The target is a phage tail assembly protein.

Target sequence: MKKELMIKSGVTTMKTIDGESFNLTLNFRYLYELRNKNKEQYDKYFAVLENGIQELFDSTTILYTAYSCACLMEEKEIIPYEEFLEKLQPDSGLISKTAMELIRPKKK

Starting minibinder sequence: QEEEEEEEEDEEFIEDFLDALDIIFEEGNDEEFEALIEKIKDEKLKEKLRKIYNDGDFDPKELYELLEKVLEEQ

Here is the predicted structure of the unmutated complex.
Amino acid sequence: MKKELMIKSGVTTMKTIDGESFNLTLNFRYLYELRNKNKEQYDKYFAVLENGIQELFDSTTILYTAYSCACLMEEKEIIPYEEFLEKLQPDSGLISKTAMELIRPKKK
Amino acid sequence: QEEEEEEEEDEEFIEDFLDALDIIFEEGNDEEFEALIEKIKDEKLKEKLRKIYNDGDFDPKELYELLEKVLEEQ
């Protein structure tokens, strides 16, 4: 079975303040690649999963991780976290909702 | 040459394992799931994956913890 046929397309988008968009995915293939290339970022994400979302910056950690994975998938450069934050819409409800939906299993 | 075969088998295992995790997370097809995990030789891991797959209420953290355990064993 070809790998491409087995990969689910779990990519969503989030609009930036400058009218562009971020692609977001937590596909395990690209999470594994991120873990290999930036273990520190992966570990921050894993810590959020262990503790649950407690504050807004837990949500932005999830979003940045998903953004980073999407960049790896597209072979794009990952911008630094602070630059990513500057481009996010300043809407804490949207940030939290998107982060929760990304980590929620789609099964049942 | 044996080293190359072993490395290639490890890559196939990791890819199959990651695909199985994605099927569990993304509401996969039973047939696809079984076909993938049948390639995995570790029977204890296969049983764990089946248990999680059949658990309608699993905690997503379980998948990430399993991934870390598998990667440390590789």

All structures and outcomes here are computed predictions, plausible but untested by experiment.

What happens if the starting binder, our working design, takes Y53V in its third helix?

Result: The modelled interaction gets much weaker. Binder Tyr53 only grazes target Lys107, and valine has no lasting contact, yet the whole binder shifts and its Phe25 loses target Ile103 and Arg104. The large aromatic ring may support the binder's own fold in a way that a small, branched side chain cannot.

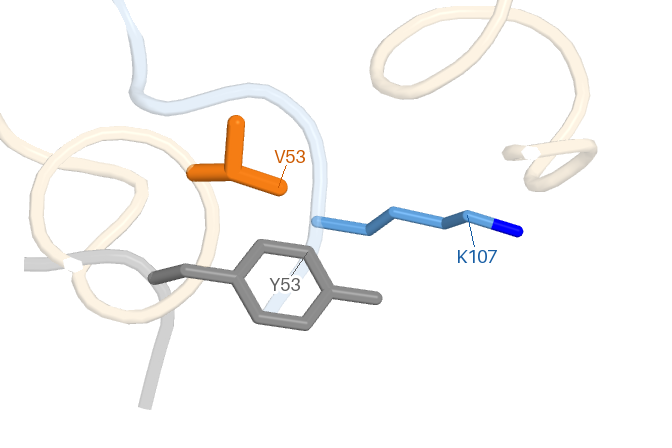
Y53V near target Lys107, with the old side chain in gray, the new one in orange and the target in blue. In every panel, a dashed line is a polar contact in that particular model; the text goes by what most predictions agree on, which may be fewer bonds.

How does the binder respond to I23R+E65F, in its first and fourth helices?

Result: Computed binding drops sharply. Beforehand, binder Ile23 has no steady hold on the target and Glu65 just brushes target Phe46. The variant cannot be placed reliably, so the contacts do not reveal which change is responsible.

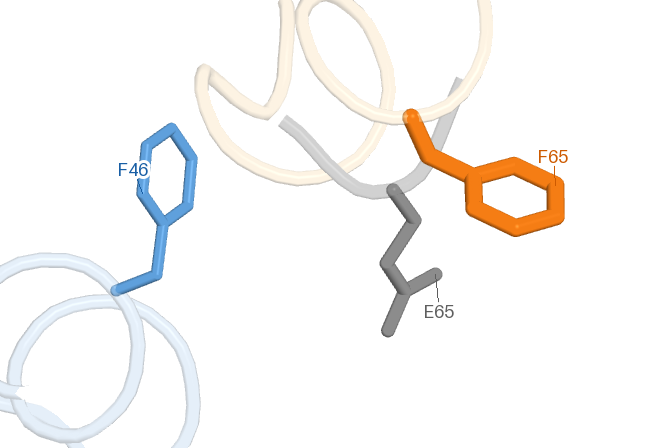
The E65F change beside target Phe46.

What about two aromatic rings side by side in the first helix, L21F+D22W?

Result: This is expected to be a far weaker binder. In the working design, Leu21 rests against target Phe28, while Asp22 hydrogen-bonds to target Asn27 and the backbone of Phe28. The variant finds no convincing bound position. The rings may crowd this spot, and tryptophan cannot accept hydrogen bonds as aspartate does, but the two changes cannot be judged separately.

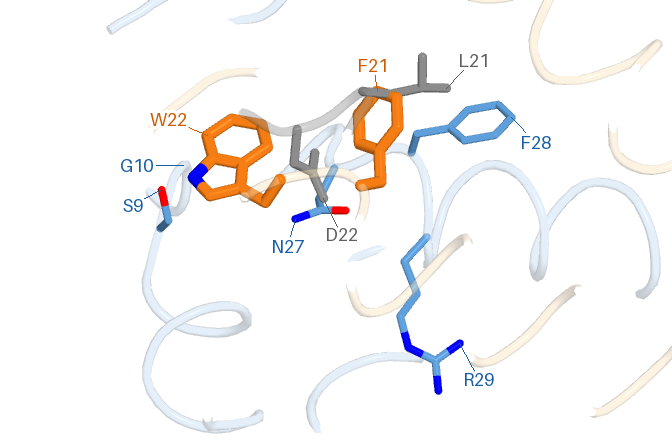
L21F+D22W with target Asn27, Phe28 and Arg29.

What does E15P do, earlier in the same helix?

Result: It is expected to hurt badly. Binder Glu15 makes only glancing contact with target Arg29, yet with proline there is no dependable bound arrangement. Proline lacks the backbone hydrogen that a helix needs, so it probably distorts a helix that carries much of the interface.

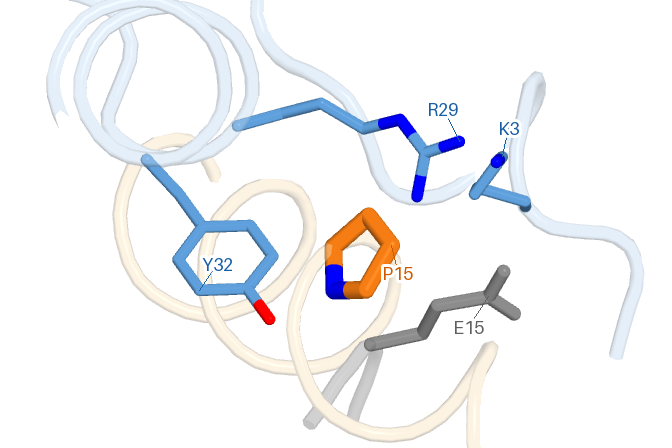
E15P laid onto the working design's pose, near target Lys3, Arg29 and Tyr32.

How does E26Q+F58L fare, with one change at the end of the first helix and one in a loop?

Result: The modelled interaction weakens. Binder Glu26 lies against target Lys8, whereas glutamine only skims target Gly10, Lys106 and Lys107. Binder Leu58 still meets target Pro105, as phenylalanine does, but binder Asp22 loses its hydrogen bond to target Asn27. Either change could account for the decline.

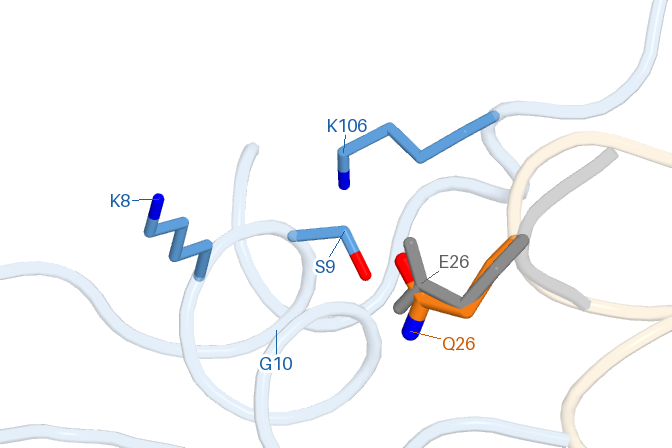
E26Q among target Lys8, Ser9, Gly10 and Lys106.

What if that glutamate's charge is reversed, with E26K alone?

Result: Computed binding goes down. The new lysine sits against target Ser9 instead of Lys8, and binder Asp22 again loses its bond to target Asn27. A positive side chain is plausibly unwelcome among the target's nearby lysines.

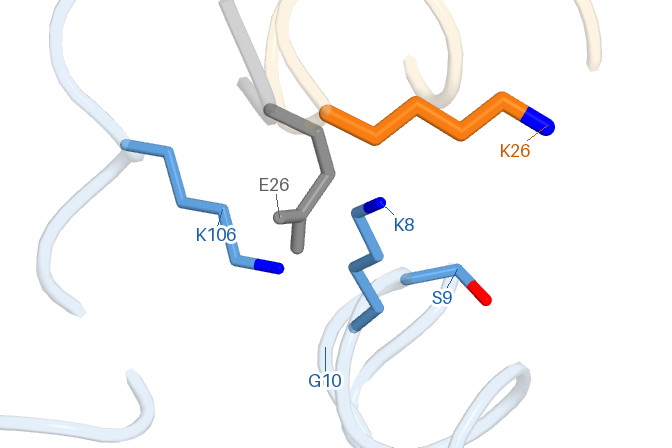
E26K with target Lys8, Ser9, Gly10 and Lys106.

And one position earlier, what follows from F25D?

Result: The variant is expected to be a weaker binder. Binder Phe25 nestles among target Phe28, Ile103, Arg104 and Pro105, and its backbone hydrogen-bonds to that of target Lys106. Aspartate keeps only the Phe28 contact. The ring appears to tie two stretches of the target together, a job for which a short, charged group is poorly suited.

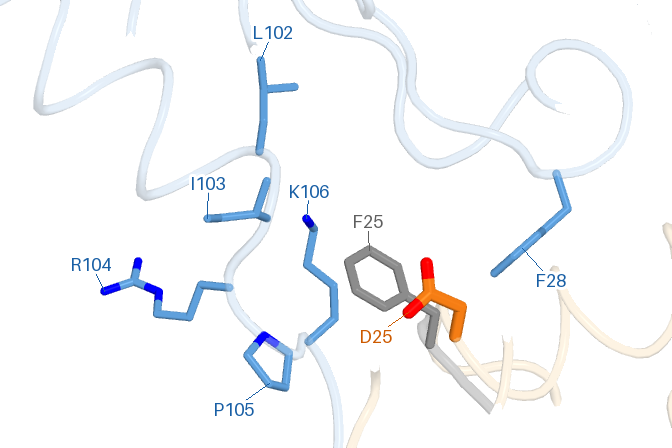
F25D beside target Phe28 and the stretch from Leu102 to Lys106.

What comes of E27D+K39R, which preserves charge in the first loop and the second helix?

Result: Computed binding stays about level. Binder Glu27 lightly touches target Lys8 and Lys107, while aspartate settles against Lys107 with no evident benefit. Neither lysine nor arginine at binder position 39 engages the target steadily. The changes are not kept.

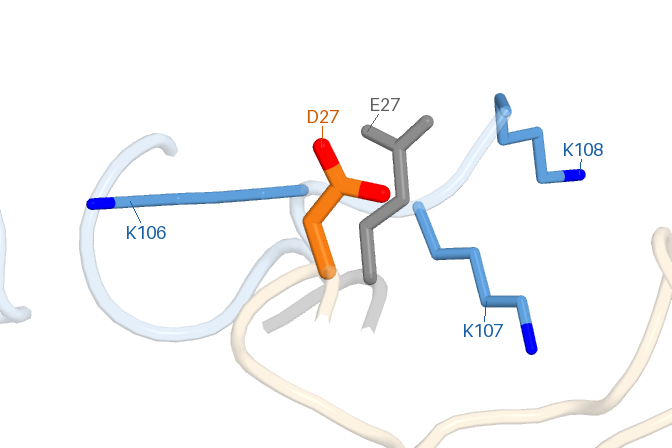
E27D near target Lys106, Lys107 and Lys108.

How about shortening the neighboring acid with E26D?

Result: The modelled interaction is essentially unchanged. Aspartate gives up the contact with target Lys8 and only brushes target Gly10 and Lys106, which suggests that touching Lys8 is dispensable. The starting sequence remains the working design.

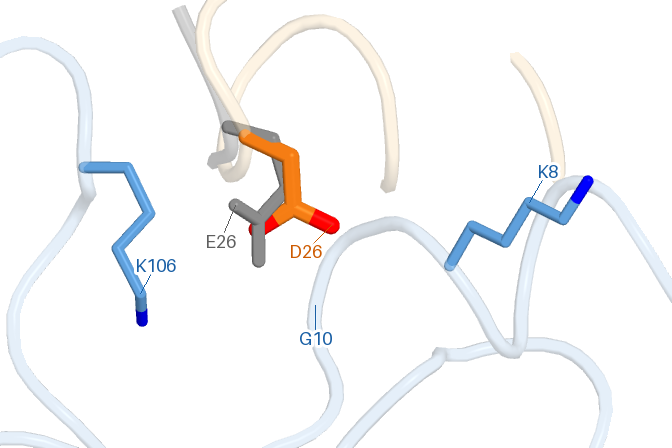
E26D with target Lys8, Gly10 and Lys106.

What happens with E26N+L67F, which pairs an amide there with a ring in the fourth helix?

Result: The modelled interaction gets stronger, and this variant becomes the working design. Binder Asn26 meets target Ser9 and hydrogen-bonds to target Asn27, while binder Asp22 trades its bond to Asn27 for one to the backbone of target Arg29. Where binder Leu67 reaches only target Phe28, phenylalanine also reaches Leu31, Tyr32 and Tyr42. Binder Lys61 gains a bond to the backbone of target Glu50 as well. Fuller hydrophobic packing and the new hydrogen bonds may both contribute, but neither change is tested alone.

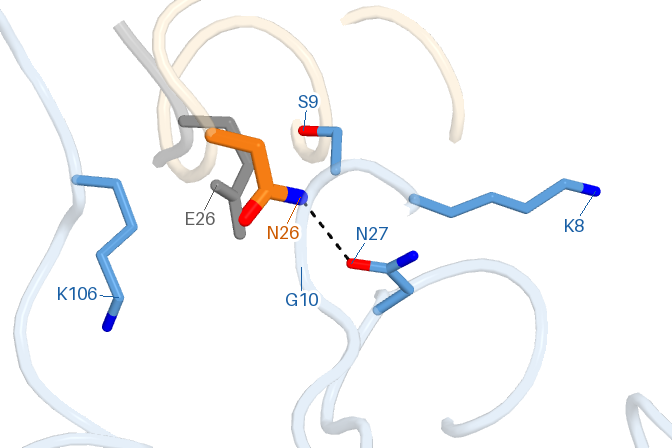
E26N among target Lys8, Ser9, Gly10, Asn27 and Lys106.

What if the loop residue next to binder Asn26 loses its side chain, through E27G?

Result: Computed binding goes up, and the change is carried forward. In the working design Glu27 leans on target Lys107, whereas glycine has no stable contact, so the contacts do not explain the gain. Perhaps glycine lets the loop turn with less strain.

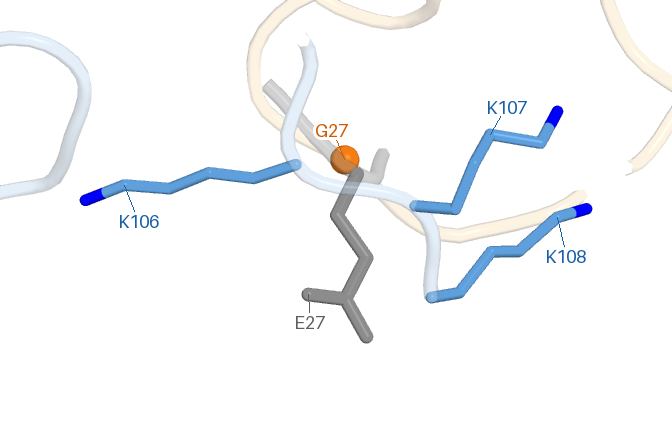
E27G beside target Lys106, Lys107 and Lys108.

How does the first helix take I14K+F25L?

Result: A much weaker binder is expected. Binder Lys14 keeps isoleucine's contact with target Tyr32 and adds a hydrogen bond to it. Binder Leu25 retains target Phe28 and the backbone bond to Lys106, but lets go of Ile103, Arg104 and Pro105. This echoes F25D and suggests that the ring's broad surface matters, although the lysine may share the blame.

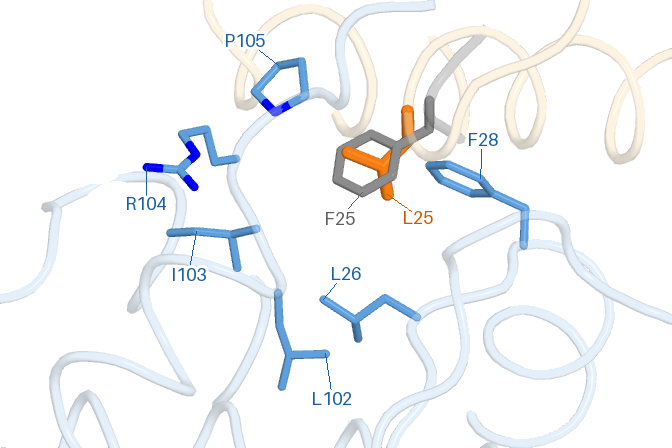
F25L with target Phe28, Ile103, Arg104 and Pro105.

What is the effect of K61R+Y64S in the fourth helix?

Result: Computed binding hardly moves, and the working design stands. Binder Tyr64 contacts target Phe28, Leu31, Tyr45 and Leu49 and hydrogen-bonds to Tyr45, while serine touches only target Phe46. Binder Arg61 keeps lysine's hold on target Glu50 and adds Leu49. Arginine may offset the loss, or the tyrosine may matter less than its contacts suggest.

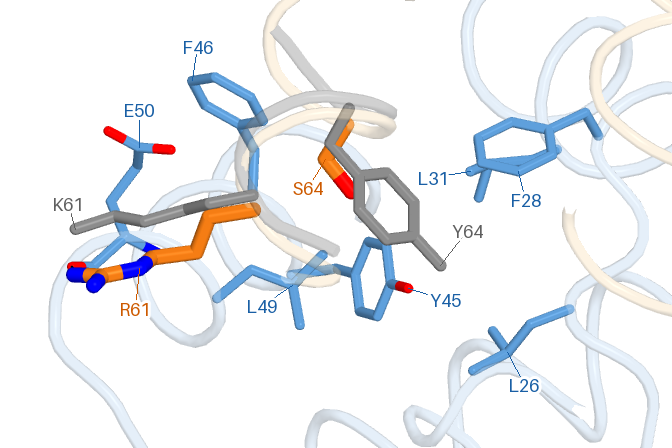
K61R+Y64S facing target Phe28, Leu31, Tyr45, Phe46, Leu49 and Glu50.

Where does Y53W+E68Q, in the third and fourth helices, lead?

Result: The pair is expected neither to help nor to hurt, and is not kept. Binder Tyr53 now rests on target Lys108, a contact that tryptophan lacks. Binder Gln68 loses glutamate's salt bridge to target Arg35 but preserves the hydrogen bond to target Tyr42. That bridge seems dispensable here, and the contrast with Y53V fits a need for bulk at binder position 53.

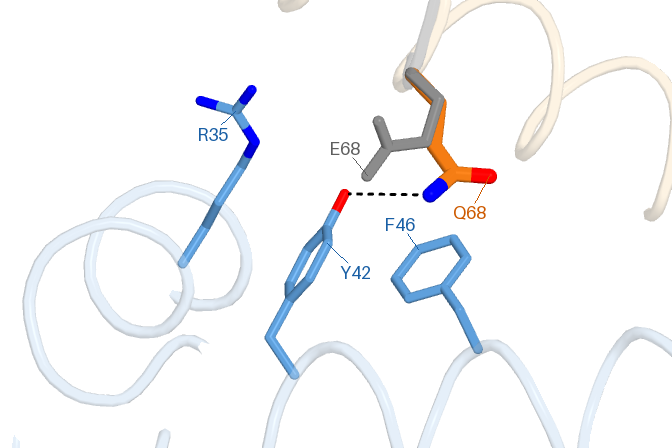
E68Q with target Arg35, Tyr42 and Phe46.

Back in the first helix, what does E15Y bring?

Result: The modelled interaction is about as strong as before, so binder Glu15 stays. Tyrosine replaces a faint contact with target Arg29 by packing against target Tyr32, while binder Lys61 loses its bond to the backbone of target Glu50. Tolerance of so different a side chain suggests that proline's trouble here lies in the backbone.

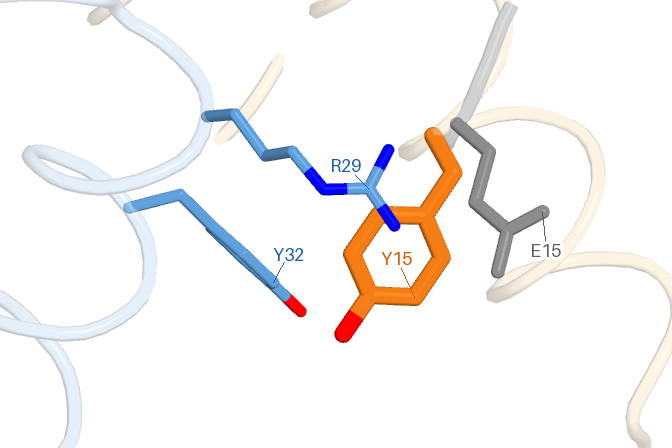
E15Y near target Arg29 and Tyr32.

What do we get from D22N+E65R, in the first and fourth helices?

Result: This is expected to be a stronger binder, and both changes are kept. Binder Glu65 has no steady partner, whereas arginine forms a salt bridge with target Glu50. Binder Asn22 keeps aspartate's bond to the backbone of target Phe28, drops the one to Arg29, and takes over from binder Asn26 in bonding to target Asn27. The new charge pair is an attractive explanation, but its share cannot be separated from that of the rearranged hydrogen bonds.

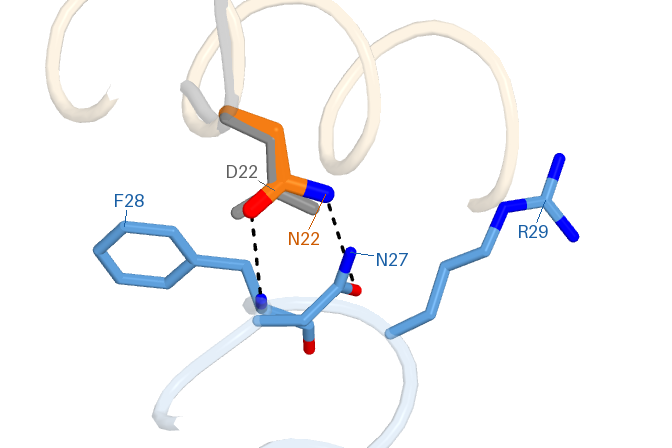
D22N beside target Asn27, Phe28 and Arg29.

The best design overall carries D22N+E26N+E27G+E65R+L67F, and its computed binding is far stronger than that of the start.

Final sequence: QEEEEEEEEDEEFIEDFLDALNIIFNGGNDEEFEALIEKIKDEKLKEKLRKIYNDGDFDPKELYRLFEKVLEEQ

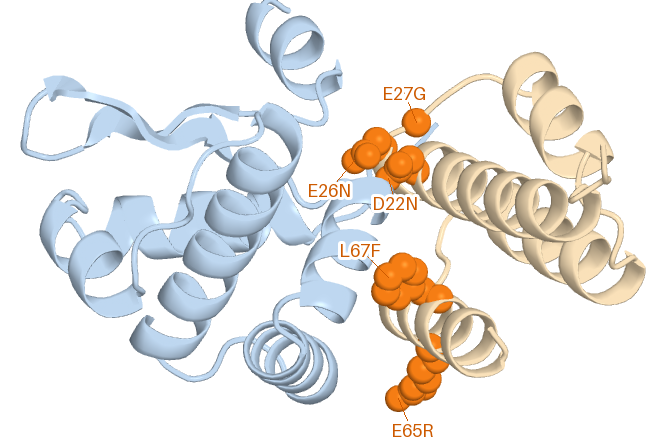
The final complex, with the target in pale blue, the binder in pale orange and the side chains that differ from the start as orange spheres.

So what does this target want from a binder? The predictions favor a hydrophobic surface around target Phe28, supplied by binder Leu18, Leu21, Phe25, Leu63, Tyr64 and Phe67. Binder Ile14 and Leu71 extend it over target Tyr32, and binder Phe58 and Pro60 cover target Pro105. The clearest case is for phenylalanine at binder position 25. Phenylalanine at 67 is favored as part of a pair, while Tyr64 can be replaced, at least alongside K61R.

Around that core, the predictions favor small hydrogen-bonding side chains at binder positions 22 and 26, near target Asn27, and arginine at 65, opposite target Glu50, though each gain comes from a paired change. They also favor glycine at binder position 27 and a large aromatic residue at 53, and they accept glutamate or glutamine at 68 as a partner for target Tyr42.

They argue against proline within the binder's first helix, lysine at 26, and smaller side chains at 25 or 53. The pairs L21F+D22W and I23R+E65F are also disfavored. Even a residue that scarcely meets the target deserves care, since it may hold the interface residues in place.